A nanobody against a RelE/ParE family toxin from Duganella

The surface covered by this nanobody was a largely nonpolar patch of helices, together with the N-terminal loop, on a type II toxin-antitoxin system RelE/ParE family toxin from Duganella. All structures and outcomes described here were computed, and none was tested experimentally.

Target sequence: MTWHPDALADVARLHQFLSQSSPAAARRGAAAIIKAANKIIRTPHLGTPCAEFREWPAKFGKRAYVLRYFILDNGDVLITRVWHSREQKPI

Starting nanobody: QVQLVESGGALVQPGGSLRLSCAASGFPLLLADIRWYRQAPGKEREWVAGMRPLSDSGSYEDSVKGRFTISRDDARNTVYLQMNSLKPEDTAVYYCNVRYRGNYWGQGTQVTVSS

Predicted complex (target, then binder):
Amino acid sequence: MTWHPDALADVARLHQFLSQSSPAAARRGAAAIIKAANKIIRTPHLGTPCAEFREWPAKFGKRAYVLRYFILDNGDVLITRVWHSREQKPI
Amino acid sequence: QVQLVESGGALVQPGGSLRLSCAASGFPLLLADIRWYRQAPGKEREWVAGMRPLSDSGSYEDSVKGRFTISRDDARNTVYLQMNSLKPEDTAVYYCNVRYRGNYWGQGTQVTVSS
């Protein structure tokens, strides 16, 4: 599993934003990202198809992040974007 | 692929300061267990400092407490080791180590403290 630079920036943005108001919720959201990424590696085809990519929710309490990924030709996973479920989806 | 690139090692006088950097690509350092190690000539590699996943605080080996500070810049996906009040016994190759679904090492950066 590899993370695109855009996904690295997304994770940093999301964590920083939530940490300002709720450090505990920010830690839970980051832990949910880890847990979702581990599930994606084990069963990458179970993510919801969306055009040429797949999406997987990372739920934490009443909130969720969404991971966008591709399954590469060699079967490896590329995480391309991460956003809050109530945000506008990135392009 | 996961890559770690250390930089910042130099020759400095006793009492001087250095800042080591470890830039990571391919995974978010925020989600990783991050450590600095060092190896002096003729000695075993020893742990210096660490930062647990999702933490903003570091832990330190006793001999460097109060002199060294580990930090993480999430926007740059980079971890730092600020080294102050350097002593000749701090002379070593310093290594960045990251544990995230695997165990990754940088190439090392030489720090030499000599008058």

Numbering runs sequentially along each chain and follows no antibody scheme. At the start, CDR1 of the binder supplied much of the interface. Its G26 made a backbone-to-backbone hydrogen bond with target W3, P28 lay against target W3 and L8, L30 against target H15, and L31 against target W3, A30 and I34. Elsewhere on the binder, L54 in CDR2 met target A30, framework D74 met target A12, and R101 in CDR3 rested on target I41 while hydrogen bonding to target N38. Each candidate carried one substitution in the binder and was compared with the parent, the best design up to that point.

With L30I in CDR1, predicted affinity fell sharply. Isoleucine still lay against target H15, as leucine had, so the contacts alone did not explain the loss. Branching at the beta carbon may have suited the loop or its fit to the helix poorly.

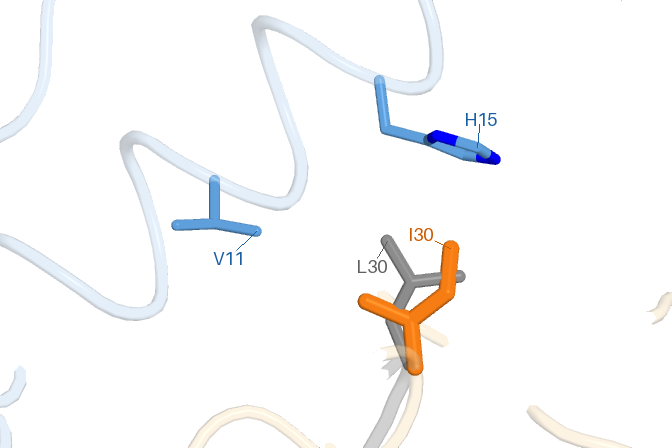
L30I near target V11 and H15, with the old side chain gray, the new one orange and target residues blue. Dashes in these pictures mark polar contacts in a single prediction; the text follows the consensus of the predictions, so the two can differ.

P28I, also in CDR1, was strongly disfavored by the calculation. Proline had rested against target W3 and L8, whereas the isoleucine candidate could not be placed reliably on the target. Proline restricts the backbone as well as offering a compact nonpolar face, and isoleucine probably could not replace both functions.

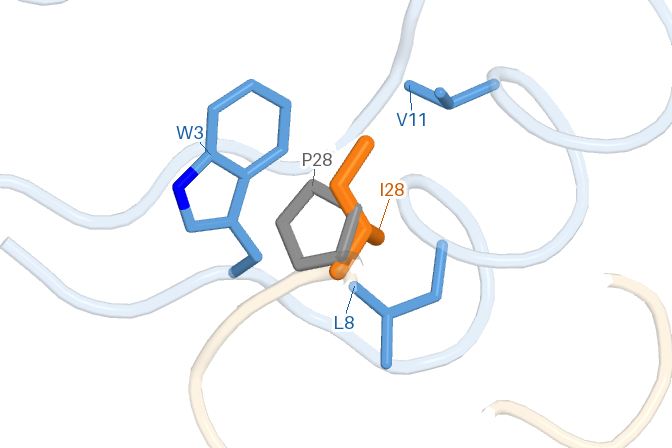
P28I laid onto the parent's pose, with target W3, L8 and V11.

The L54W candidate, changed in CDR2, was predicted to bind worse. Where leucine had met only target A30, tryptophan spread over target V11, H15, A26, A30 and I33, with hydrogen bonds from its backbone to H15 and to the backbone of A26. Binder L30 also gained target V11, and binder N77 gained target L8. The broader contact brought no benefit, perhaps because accommodating the indole strained the fit.

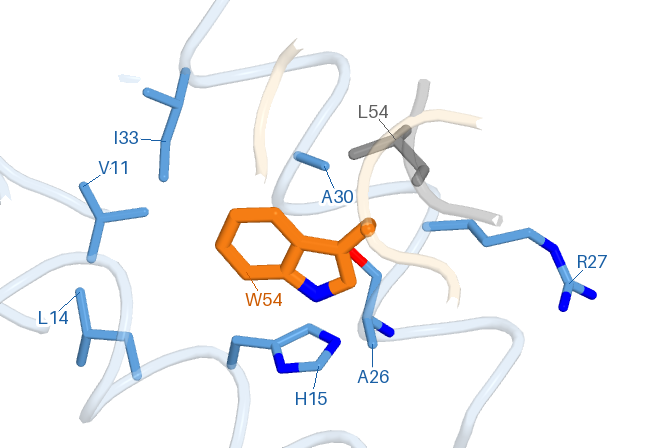
L54W among target V11, L14, H15, A26, R27, A30 and I33.

P28F lowered predicted affinity by a large margin. No dependable binding mode emerged to replace the one in which proline met target W3 and L8. An aromatic ring might seem a natural partner for tryptophan, but it adds bulk and gives up proline's backbone constraint.

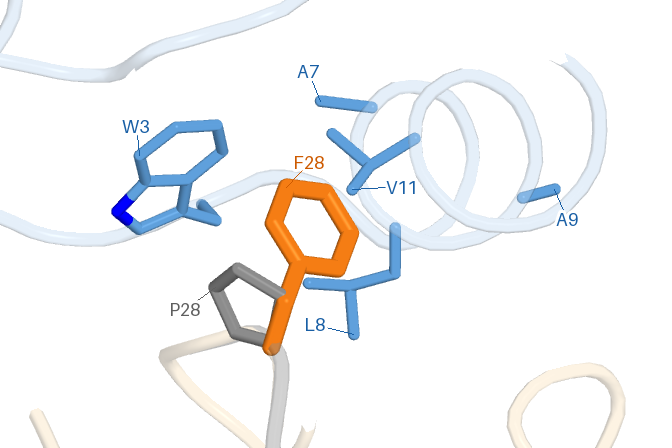
P28F laid onto the parent's pose, with target W3, A7, L8, A9 and V11.

For Y100G in CDR3, predicted affinity rose. Tyrosine had only grazed target M1, W3 and A37, and glycine made no consistent contact with the target. Since the position gained no interaction, the benefit may have come from removing an awkward ring or letting the loop relax. This candidate became the parent.

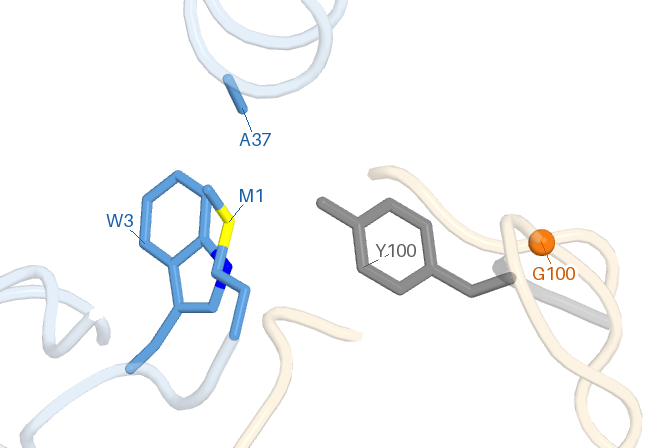
Y100G beside target M1, W3 and A37.

G26I, at the start of CDR1, was predicted to bind much worse. Glycine had hydrogen bonded through its backbone to that of target W3, and with isoleucine the placement of the nanobody became uncertain. Glycine permits a close approach and unusual backbone angles, either of which a branched side chain could have prevented.

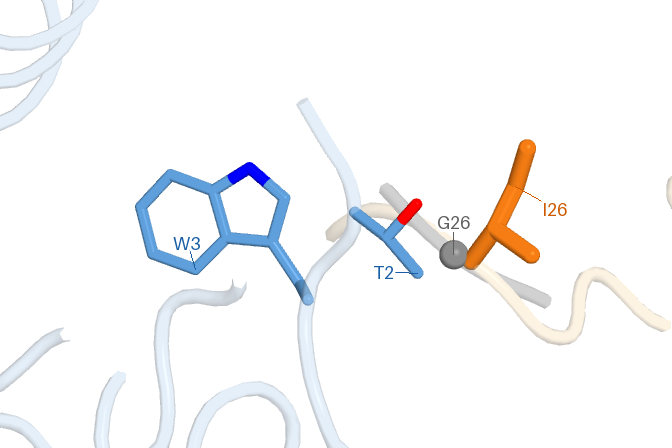
G26I next to target T2 and W3.

L30W brought a steep decrease in predicted affinity. Leucine had lain against target H15, but the tryptophan candidate had no trustworthy docked arrangement. Together with the isoleucine result, this suggested a site sensitive to shape, where nonpolar character alone was insufficient.

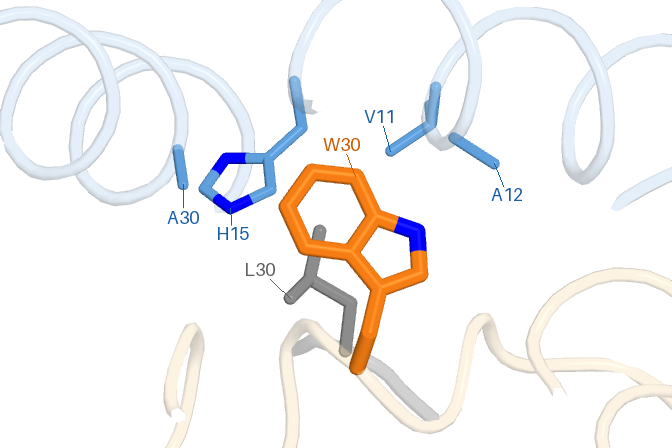
L30W with target V11, A12, H15 and A30.

F27W in CDR1 left predicted affinity essentially unchanged. Phenylalanine had brushed target W3 and L8, while tryptophan settled against target M1 and W3. Binder L54, meanwhile, lost a contact it made in this parent with target R27. The gain and loss may have offset each other, and the parent was kept.

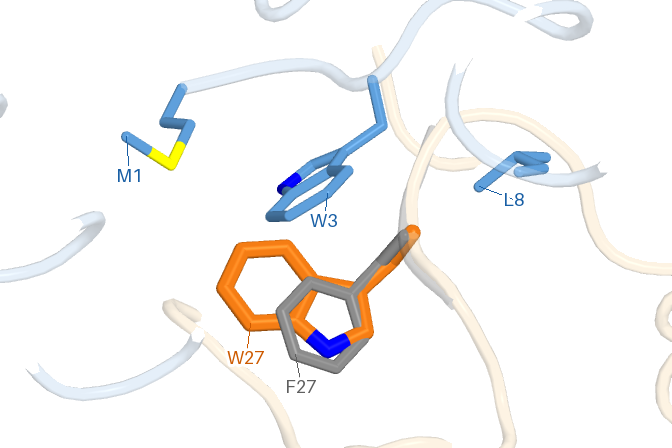
F27W near target M1, W3 and L8.

R101N in CDR3 was disfavored by the calculation. In this parent arginine rested on target I41, whereas asparagine lay against target T2 and W3, hydrogen bonding to the W3 backbone, and the nanobody shifted. Binder F27 gained target L8, and binder L31 gained target W3 and V11 but lost target A30. The backbone hydrogen bond of binder G26 and the contact of binder P28, both with target W3, disappeared. Asparagine was probably too short to reach I41, and the new arrangement seemed a poor exchange for those CDR1 interactions.

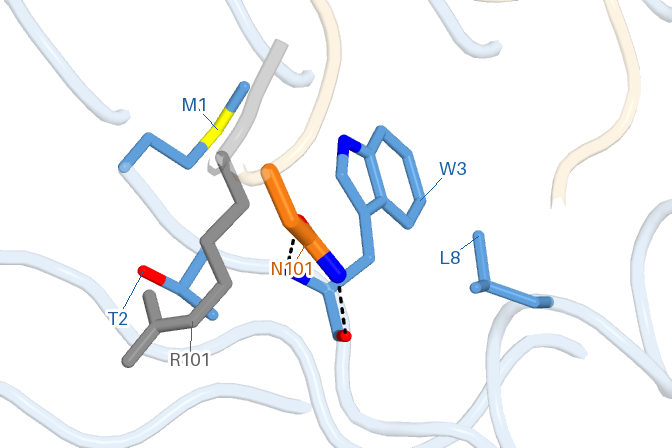
R101N with the parent laid onto the new pose, showing target M1, T2, W3 and L8.

The R101K candidate was predicted to bind about as well as the parent, which was retained. Lysine lay against target I41 just as arginine had. Both have a long aliphatic stem and a positive tip, so the guanidinium group itself appeared dispensable.

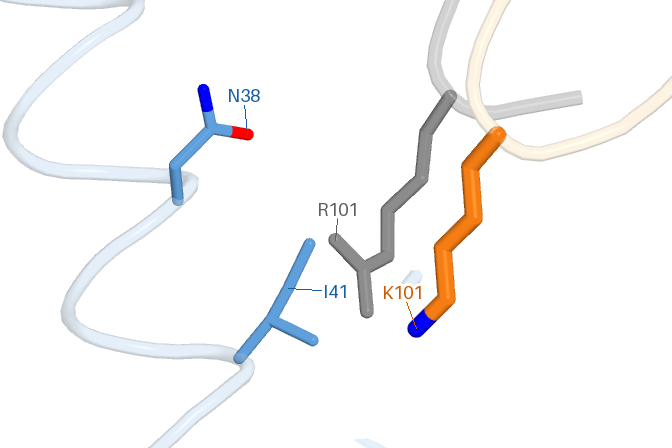
R101K beside target N38 and I41.

With F27I, predicted affinity increased. Isoleucine made only glancing contact with target W3 and L8, like phenylalanine before it. The differences lay elsewhere, as binder L31 gained target W3 and I33 and binder L54 lost target R27. A smaller side chain may have let CDR1 seat L31 more snugly, something the larger tryptophan had not done. F27I was carried forward alongside Y100G.

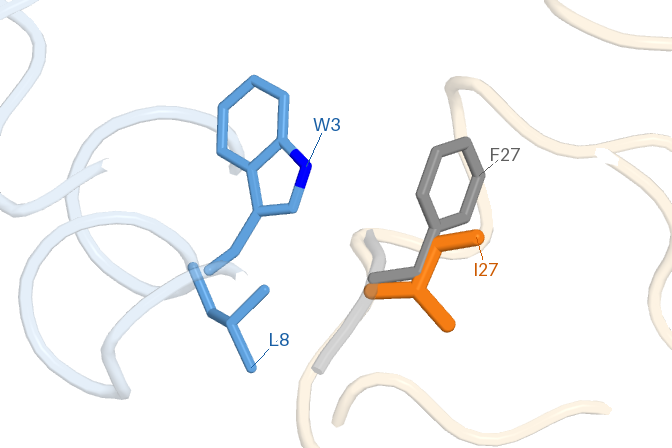
F27I near target W3 and L8.

P28I, tried again on this new parent, was again predicted to bind far worse. The nanobody adopted a different pose, in which isoleucine had no lasting contact with the target in place of proline's with W3 and L8. The preference for proline thus survived the change next door.

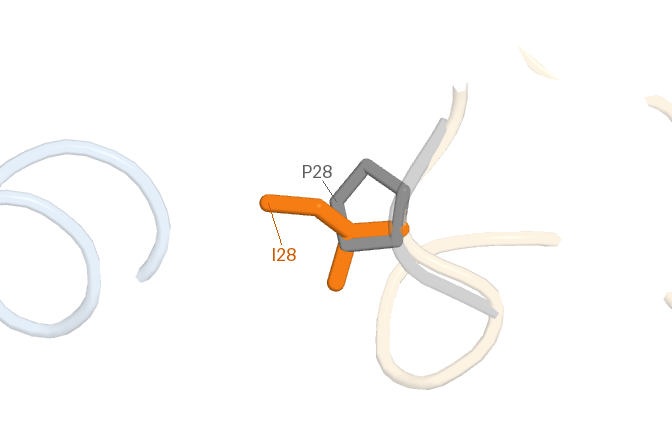
P28I with the parent laid onto the new pose, where no target residue is close enough to be drawn.

Predicted affinity dropped heavily with L30T. The parent's leucine met target H15, while the threonine candidate could not be positioned with any certainty. Threonine is shorter and more polar, and it shares isoleucine's beta branch, so it plausibly lacked the reach and shape this site required.

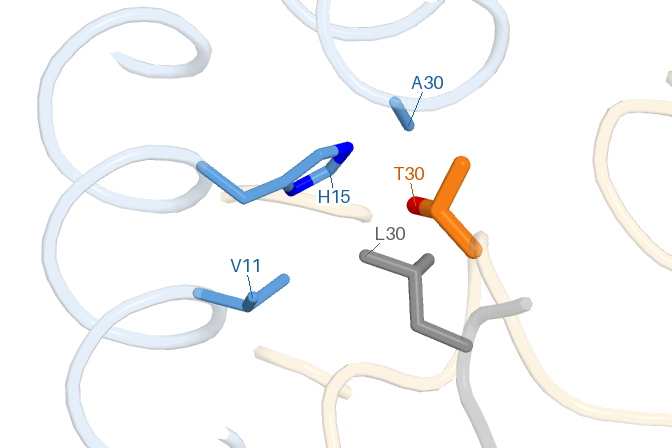
L30T with target V11, H15 and A30.

L31F in CDR1 was favored by the calculation. Phenylalanine kept leucine's contacts with target W3, A30, I33 and I34 and added target V11. These residues form a hydrophobic patch, which the larger, flat ring probably filled more completely. The substitution joined F27I and Y100G in the parent.

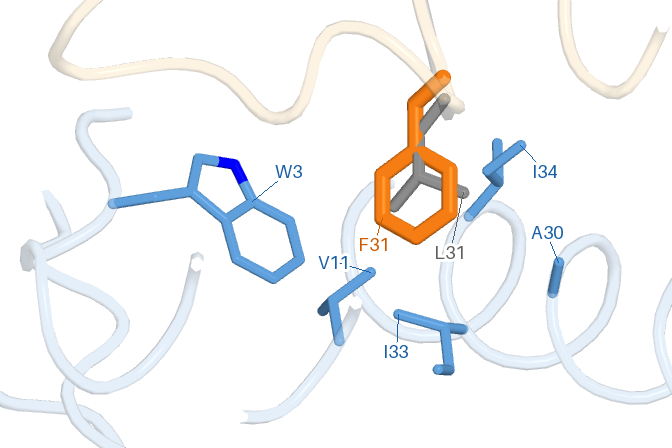
L31F among target W3, V11, A30, I33 and I34.

F31H caused a large fall in predicted affinity. Phenylalanine had covered target W3, V11, A30, I33 and I34, but histidine gave no reliable model of the complex. Its polar ring would be costly to bury among these side chains. Since leucine had been tolerated, hydrophobicity seemed to matter more here than aromaticity.

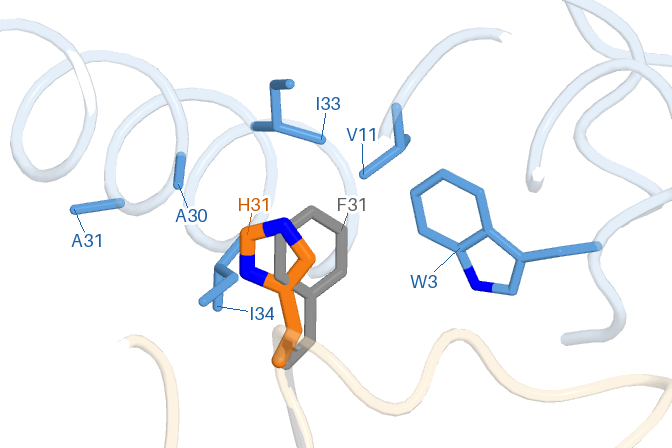
F31H laid onto the parent's pose, with target W3, V11, A30, A31, I33 and I34.

L54I made no appreciable difference to predicted affinity. In this parent leucine lay across target A30, A31 and I34, and isoleucine kept these while adding target R27. This stretch of helix apparently accepted either aliphatic shape, and leucine stayed.

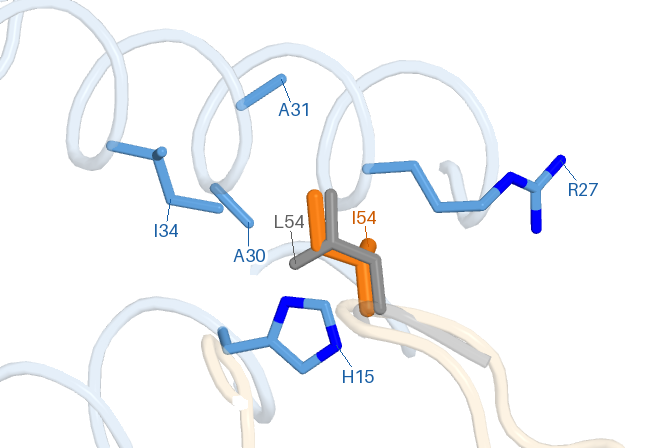
L54I with target H15, R27, A30, A31 and I34.

With L54T, predicted affinity decreased. Threonine only skimmed target R27 and A30, giving up leucine's firm contact with target A30, A31 and I34. Taken with tryptophan and isoleucine, this pointed to a preference for a medium-sized nonpolar side chain.

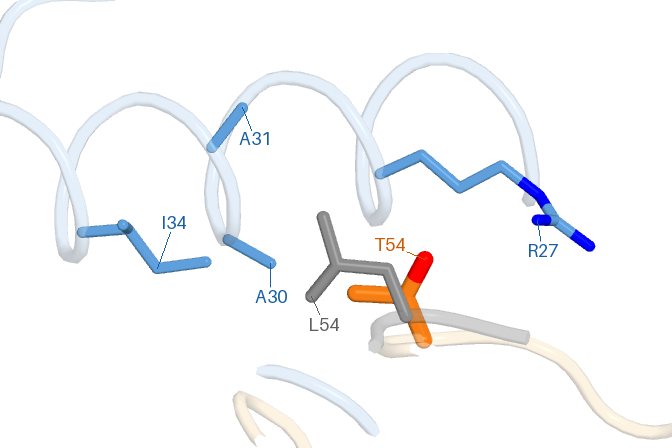
L54T near target R27, A30, A31 and I34.

The best design overall was F27I+L31F+Y100G. It was predicted to bind far better than the starting nanobody, and its interface was modelled with confidence.

Final nanobody: QVQLVESGGALVQPGGSLRLSCAASGIPLLFADIRWYRQAPGKEREWVAGMRPLSDSGSYEDSVKGRFTISRDDARNTVYLQMNSLKPEDTAVYYCNVRGRGNYWGQGTQVTVSS

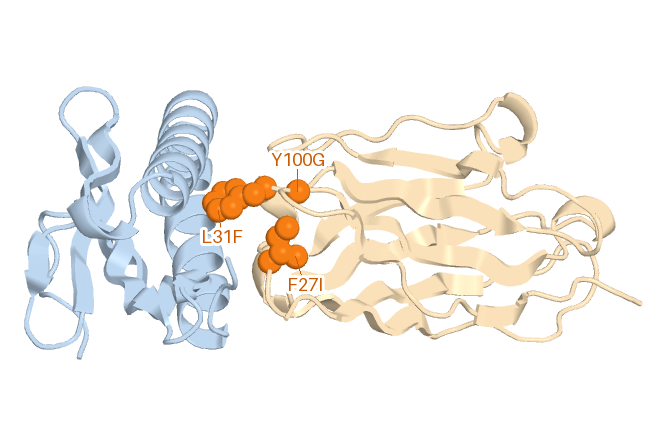
The final complex, with the target pale blue, the binder pale orange and the side chains that differ from the start as orange spheres.

For this target, the predictions favored a binder whose CDR1 fitted closely around target W3 and the neighboring helices. That meant glycine at binder position 26 for the backbone hydrogen bond to W3, proline at 28 against target W3 and L8, leucine at 30 against target H15, and phenylalanine at 31 on the hydrophobic patch of target W3, V11, A30, I33 and I34. In support, they favored leucine or isoleucine at binder position 54 and a long arginine or lysine at 101 against target I41, with arginine also hydrogen bonding to target N38 in the final model. Binder D74 stayed against target A12 but was never varied. At the marginal binder positions 27 and 100, isoleucine and glycine respectively were preferred to the original aromatic rings. The predictions argued against every replacement tried at 26, 28 and 30, a polar ring at 31, a very bulky or small polar residue at 54, and a short amide at 101. Extra contacts alone were no guarantee of higher predicted affinity.